# Nanobody variants against tellurite resistance protein TerB

The target was tellurite resistance protein TerB from Hyphomicrobiales.

Target sequence: MGFAVEKSRTIISAMILGRKVTAQDVAWLRREVFADGEVTRESAEELFAVVRAGMSNAPEWTELFVELITDYVVWQSRPTGVVTDEEAEWLIGRADECKSLDALAALVNVLAEAHRAPQWFVTAVRARALQWPGVEAALRARA

Starting nanobody, numbered sequentially: QVQLQESGGGLVQAGGSLRLSCAASGNTFSLLFMGWYRQAPGKEREFVAAIKSYGRTYYADSVKGRFTISRDNAKNTVYLQMNSLKPEDTAVYYCASLKFGYWGQGTQVTVSS

Structure prediction before any mutation:
Amino acid sequence: MGFAVEKSRTIISAMILGRKVTAQDVAWLRREVFADGEVTRESAEELFAVVRAGMSNAPEWTELFVELITDYVVWQSRPTGVVTDEEAEWLIGRADECKSLDALAALVNVLAEAHRAPQWFVTAVRARALQWPGVEAALRARA
Amino acid sequence: QVQLQESGGGLVQAGGSLRLSCAASGNTFSLLFMGWYRQAPGKEREFVAAIKSYGRTYYADSVKGRFTISRDNAKNTVYLQMNSLKPEDTAVYYCASLKFGYWGQGTQVTVSS
């Protein structure tokens, strides 16, 4: 199971890196790759690779990316509903490698959905959101 | 601008069942990420179950297989079906909108041995 999922997600990265992700691509990913909603660390890494590519992707991509990263960090990692120090460190590291509003949106949503997170992570996410007031305002409007 | 009201709590014998309801009023309920938390006397509030807008559900290990969260968007209501209840499930149960920090008043569930 895990190897098949990893292989599929490697193909995702190869298929869409270097071009814009369309709404049709997102529909395909939801149907064919993430039908069961399970997100592994390996697939989370591939999702970040797509964001790191820096393309101006469809809004549906942002929604999918934020949803899947949040599910991985908060809901599918143990303890359920909690951001651990280890996952927070990983997430901040990957987000910092991106020059992307998608990565910031994922950080903000992780904080919004978790019922507990390390205080240093809360501070780190808020600091990043304050540096980008347009993104913060846009995220509040969508919430 | 969302108000949450729990109902359905009460006293039940171990092995029994209860169904909690959480009625939401205000903005569009179908966009809310909803959950149930509980707090026993002298303990920290703990996560019980969550349901996301597209229907995916998550459960604390202590209730998995016994509790089921569901939603009825037409009634703006979230439910928690609690089966095979144990004395350690005794707590005040709170409905919450997880992204927006709205909480209900709580409903007492007491499971007698």

All structures were computer models, and their effects on binding were predicted rather than measured.

## Variant 1

Tyr54Asn with Phe100Tyr scored below the starting design. Binder Tyr54, in CDR2, had rested against target Glu67, and Phe100, in CDR3, against target Ala143. The variant could not be placed reliably, so neither replacement's contacts were known.

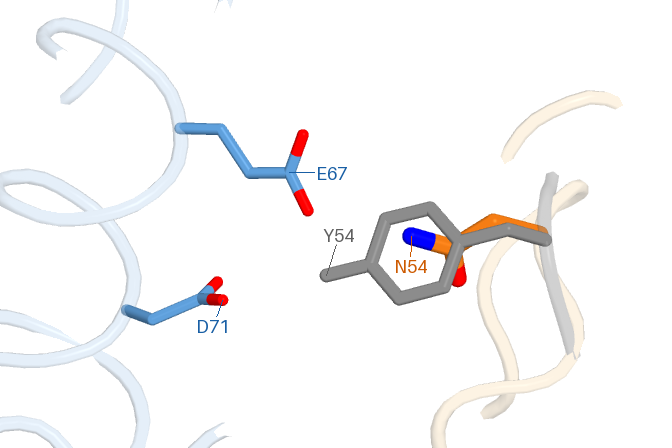
Tyr54Asn near target Glu67 and Asp71, with the old side chain gray, the new one orange and target residues blue. These views use one predicted model apiece and draw its polar contacts as dashes; some don't hold up in repeat predictions, and the text doesn't count them.

## Variant 2

The predicted effect of Phe33Thr with Tyr58Trp was negative. In CDR1, Phe33 had packed against target Trp75 and Glu113, whereas threonine only grazed Glu113. In CDR2, Trp58 touched target Asp71, Trp75 and Gln76 but lacked tyrosine's hydrogen bond to Gln76. Either loss may have contributed.

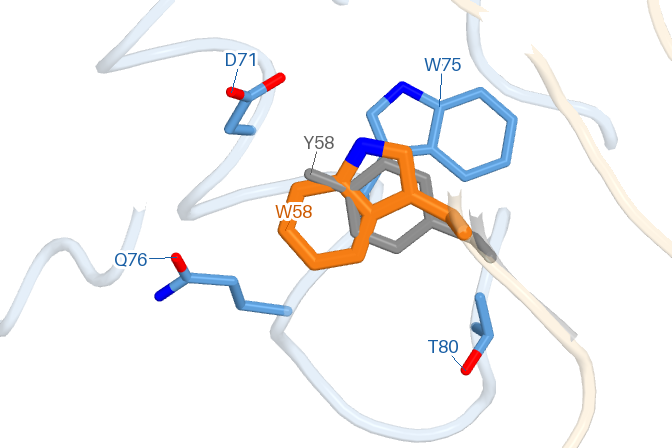
Tyr58Trp beside target Asp71, Trp75, Gln76 and Thr80.

## Variant 3

Phe33Trp, Tyr54Ser, Tyr58Asp and Leu98Tyr together were predicted to be highly damaging. No dependable pose emerged. Binder residues 33, 58 and 98 (CDR3) had all contacted target Trp75, so added bulk and a negative charge may have disrupted this hydrophobic cluster.

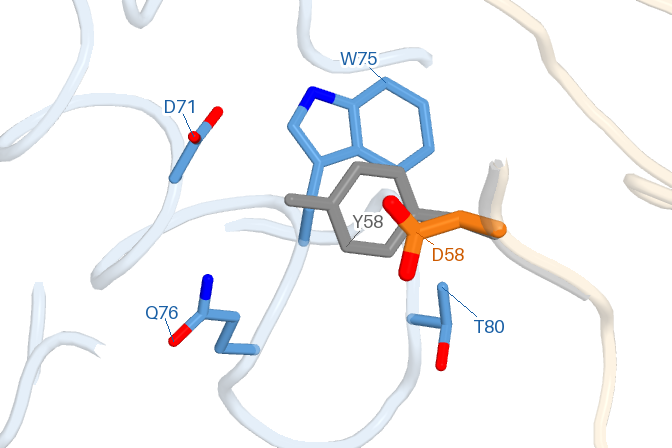
Tyr58Asp, overlaid on the earlier pose, near target Asp71, Trp75 and Gln76.

## Variant 4

The CDR2 mutations Lys52Leu, Arg56Asn and Tyr59Asn scored far below the starting design. Lys52 had formed salt bridges with target Asp71 and Glu113, and Arg56 had lain against target Gly37. Removing two positive charges from this acidic surface was a plausible cause, though the new pose was uncertain.

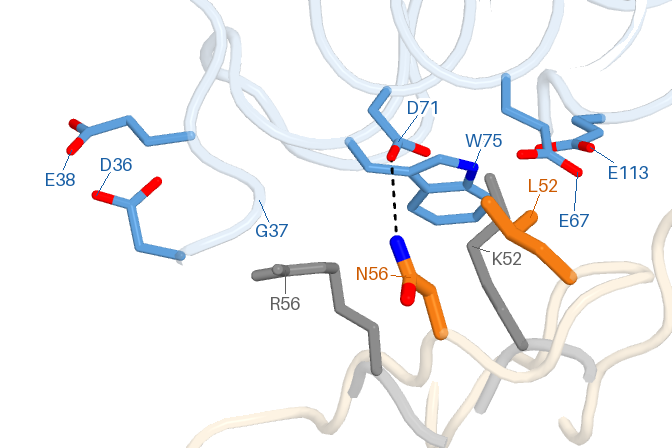
Arg56Asn and Lys52Leu near target Gly37, Asp71 and Glu113.

## Variant 5

Phe33Lys with Tyr58Phe was predicted to be tolerated, scoring about level with the starting design, which was retained. Lys33 gave up contact with target Trp75 but formed salt bridges with target Glu67 and Glu113. Phe58 still packed against Trp75, without the hydroxyl that had bonded to target Gln76. Gains and losses may have balanced.

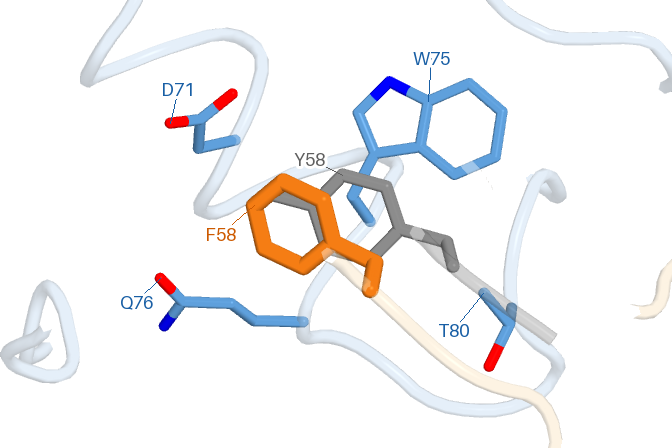
Tyr58Phe beside target Asp71, Trp75 and Gln76.

## Variant 6

For Tyr54Met, Arg56Asp, Tyr58Met and Tyr59Gln, the predicted effect was strongly negative. The binder's position was unresolved. CDR2 had lost three aromatic rings and gained a carboxylate near target Asp36 and Glu38, where repulsion would be expected.

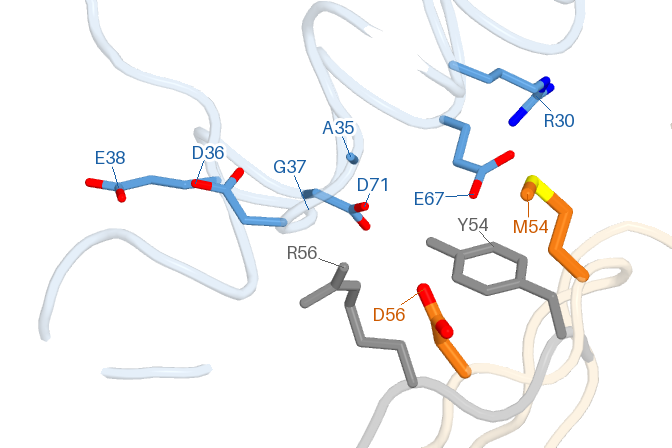
Tyr54Met and Arg56Asp near target Asp36, Gly37, Glu38 and Glu67.

## Variant 7

Lys52Glu, Tyr54Met, Tyr58Trp and Tyr59Gln scored far below the starting design. The model gave no trustworthy interface. Reversing the charge at binder position 52 probably turned attraction to target Asp71 and Glu113 into repulsion, although that mutation was not isolated.

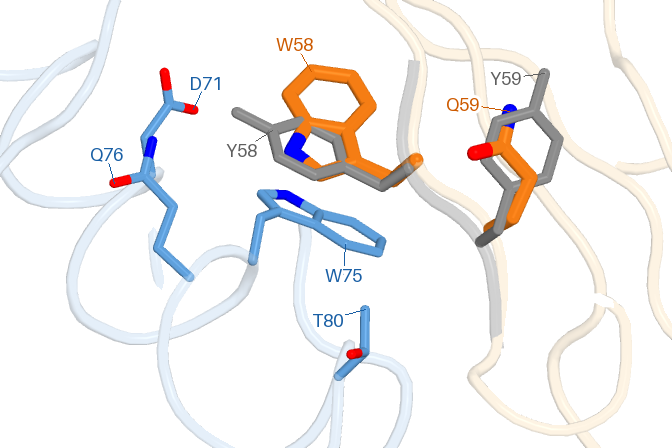
Tyr58Trp and Tyr59Gln, overlaid on the earlier pose, near target Trp75, Gln76 and Thr80.

## Variant 8

The combination of Phe33Leu, Tyr54Phe, Arg56His and Tyr59Val was predicted to be damaging. Histidine is mostly neutral and may have suited the acidic surroundings of target Gly37 less well than arginine. Without a reliable pose, the contacts offered no explanation.

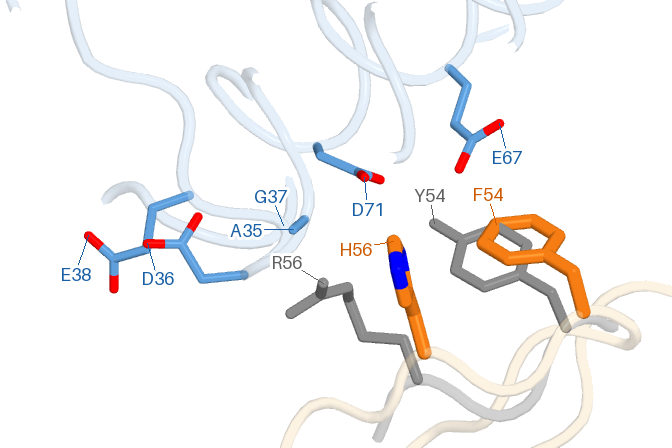
Arg56His and Tyr54Phe near target Asp36, Gly37, Glu38 and Glu67.

## Variant 9

Phe33Tyr, Lys52Arg and Tyr54Asn had a strongly negative predicted effect. The pose was again uncertain. Arginine kept the positive charge facing target Asp71 and Glu113, so either its shape fitted poorly or the other two mutations were responsible.

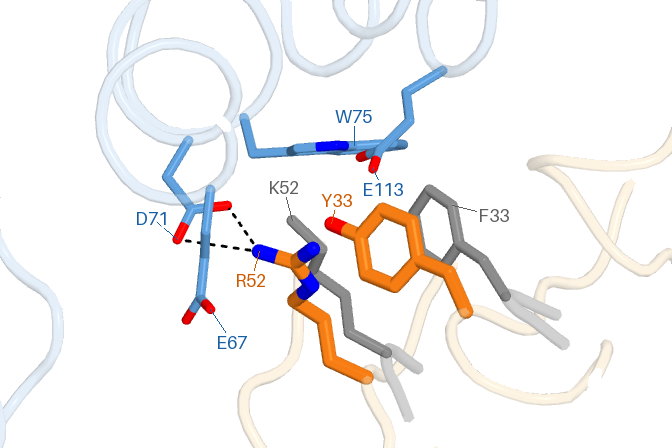
Lys52Arg and Phe33Tyr near target Asp71, Trp75 and Glu113.

## Variant 10

Tyr54Arg, Tyr58Phe, Phe100Asp and Gly101Arg scored above the starting design, and all four were carried forward. Arg54 replaced packing against target Glu67 with a salt bridge, despite lying near the like-charged target Arg30. Phe58 stayed against target Trp75, while Asp100 lost the contact with target Ala143. In CDR3, Arg101 donated hydrogen bonds to the backbone of target Leu111 and Ala114, where glycine had made no lasting contact. The new polar interactions may have outweighed the losses.

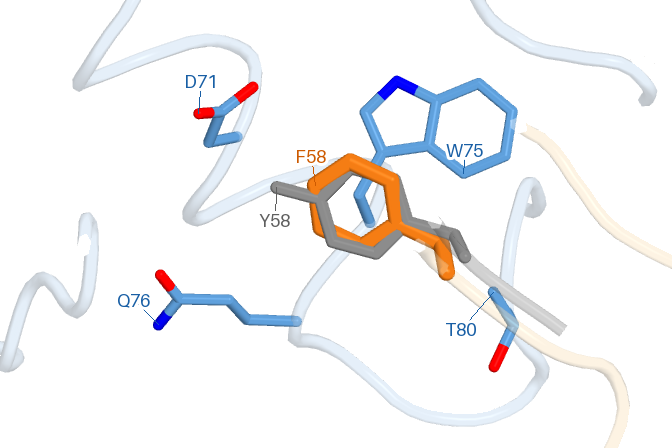
Tyr58Phe among target Asp71, Trp75, Gln76 and Thr80.

## Variant 11

Phe58Tyr, Leu98Ile, Asp100Asn and Arg101Gly were predicted to be tolerated, with no clear change from the best design so far, and were not kept. Both rings at binder position 58 packed against target Trp75, and neither residue at 100 engaged the target. Ile98 added contact with target Glu113, possibly offsetting the lost hydrogen bonds of Arg101.

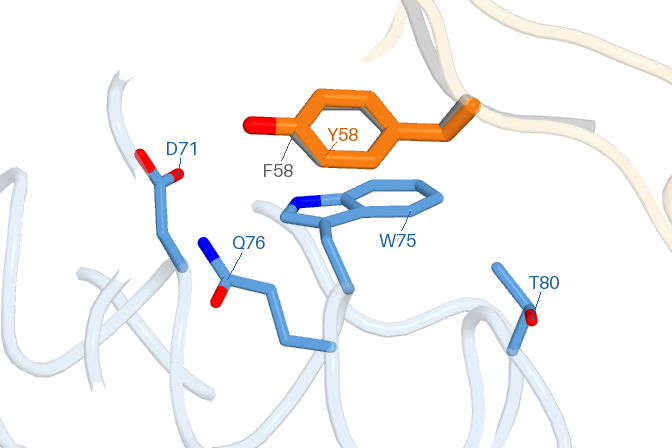
Phe58Tyr beside target Asp71, Trp75 and Gln76.

## Variant 12

The predicted effect of Ser53Arg, Thr57Ile and Leu98Ile was positive, making this the best design so far. Leu98 had touched only target Trp75, whereas the differently branched isoleucine also reached target Glu113. CDR2 positions 53 and 57 made no persistent contact before or after, although Arg53 added positive charge to a loop facing acidic residues. No single mutation could be credited.

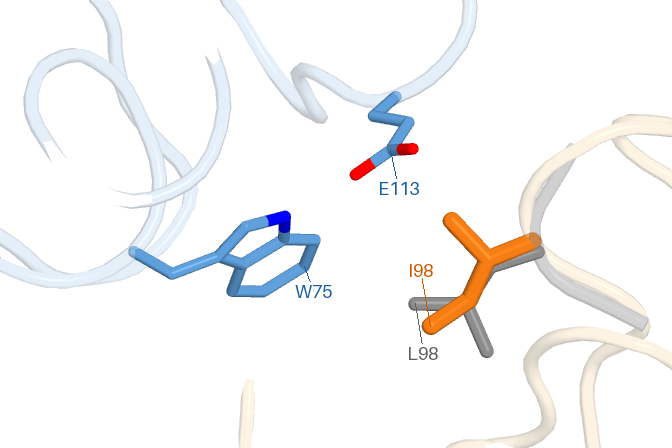
Leu98Ile beside target Trp75 and Glu113.

## Variant 13

Phe33Asp, Phe58Ile, Tyr59Gly and Ile98Leu scored below the best design so far. Asp33 replaced a packing ring with a negative charge near target Glu113, a likely source of repulsion. Ile58 and Leu98 still met target Trp75, but Leu98 no longer reached Glu113, and Gly59 lost tyrosine's faint contact with target Thr80.

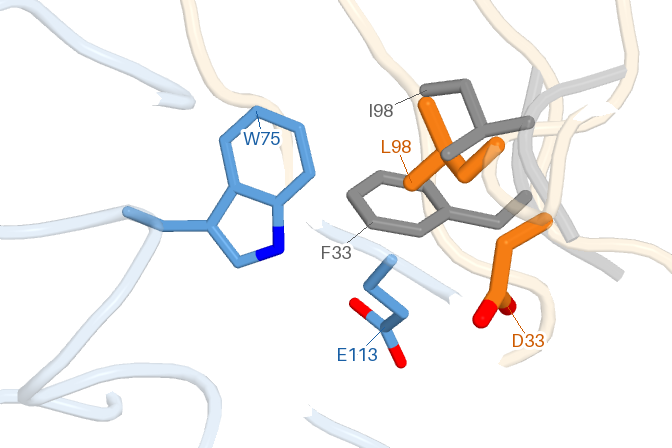
Ile98Leu and Phe33Asp beside target Trp75 and Glu113.

## Variant 14

Phe33Ser with Tyr59Trp was predicted to be advantageous, and both mutations were kept. Ser33 gave up the packing against target Trp75 and Glu113, while binder Ala50 now touched Trp75 and binder Lys52 paired with Glu113 instead of target Glu67. Trp59 hydrogen-bonded to target Thr80 through its backbone, so any benefit from the larger ring was probably indirect. The pair may have let CDR2 settle more closely.

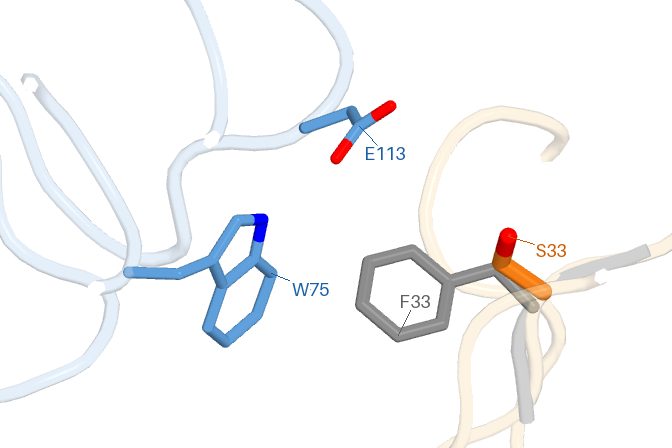
Phe33Ser near target Trp75 and Glu113.

## Variant 15

Phe58Tyr with Arg101Gly scored about level with the best design so far and was not adopted. Tyr58 stayed against target Trp75 and hydrogen-bonded to target Gln76, while binder Arg56 lost its own bonds to target Gly37, Glu38 and Gln76. Gly101 could not maintain arginine's bond to the backbone of target Ala114, which again appeared dispensable.

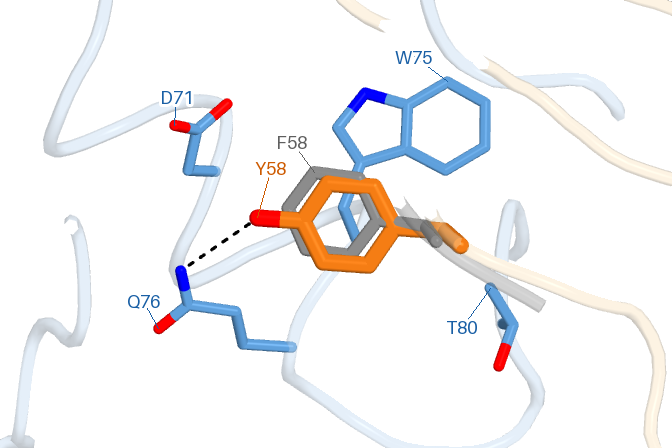
Phe58Tyr among target Asp71, Trp75, Gln76 and Thr80.

## Variant 16

Ala50Ser, Lys52Thr, Arg54Gln and Phe58Asn were predicted to be severely damaging. No convincing complex was obtained. Binder Ala50 and Phe58 had packed against target Trp75, while Lys52 and Arg54 had paired with target Glu63, Glu67, Asp71 and Glu113. Neutral polar replacements probably weakened both kinds of interaction.

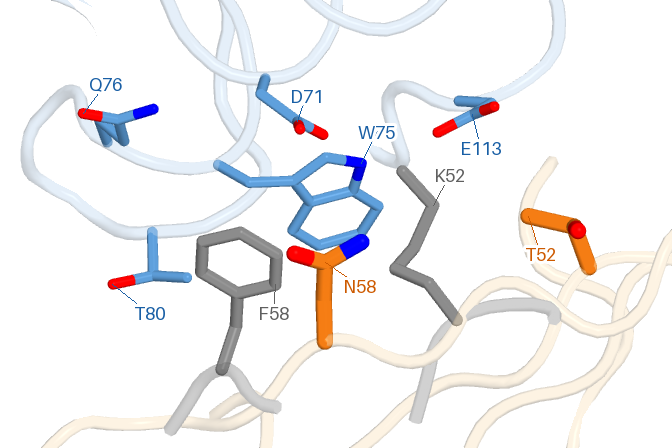
Phe58Asn and Lys52Thr near target Asp71, Trp75 and Glu113.

## Variant 17

The CDR3 mutations Ile98Asn and Lys99Tyr scored far below the best design so far. The binder shifted, and the polar Asn98 left target Trp75 and Glu113 for glancing contacts nearby. Lys99 had hydrogen-bonded to target Asn109 and lain against Ala112 and Glu113, whereas Tyr99 met target Leu111, Ala114 and Val122. Binder framework residues Glu44 and Arg45 lost their bonds to target His115 and Arg116, suggesting that the original CDR3 pair had helped position the whole nanobody.

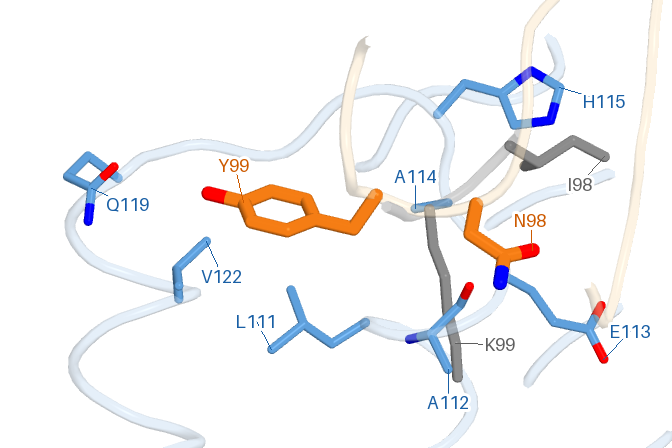
Lys99Tyr and Ile98Asn near target Leu111, Glu113, Ala114 and Val122, with the old binder overlaid on the new pose.

## The resulting design

Variant 14 was the best overall, scoring far above the start with a confidently predicted interface. It carried Phe33Ser, Ser53Arg, Tyr54Arg, Thr57Ile, Tyr58Phe, Tyr59Trp, Leu98Ile, Phe100Asp and Gly101Arg.

Final sequence: QVQLQESGGGLVQAGGSLRLSCAASGNTFSLLSMGWYRQAPGKEREFVAAIKRRGRIFWADSVKGRFTISRDNAKNTVYLQMNSLKPEDTAVYYCASIKDRYWGQGTQVTVSS

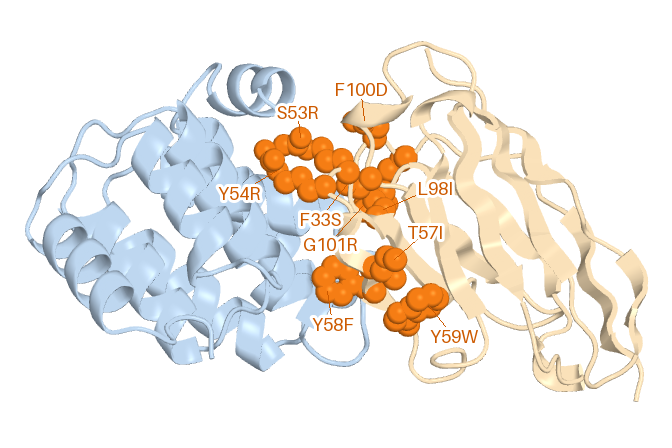
The final complex, with the target pale blue, the binder pale orange and side chains that differ from the start as orange spheres.

## What the predictions favored

The predictions favored hydrophobic packing around target Trp75, supplied by binder Phe47, Ala50, phenylalanine or tyrosine at 58, and leucine or isoleucine at 98. Position 33 did not need a ring.

They also favored a positively charged CDR2 facing the acidic surface. In the final model, binder Lys52 paired with target Asp71 and Glu113, Arg53 with Glu63, Arg54 with Glu63 and Glu67, and Arg56 with Glu38 and Asp71. Binder Lys99 bonded to target Asn109, and framework residues Tyr37, Glu44, Arg45 and Asp61 engaged target His115, Arg116 and Arg78. Binder positions 100 and 101 appeared more permissive.

Changes to avoid were replacing binder Lys52 or Arg56, placing acidic residues at 33, 52, 56 or 58, removing the ring at 58, and pairing Asn98 with Tyr99. Because every variant combined mutations, these preferences were inferences from patterns rather than isolated effects.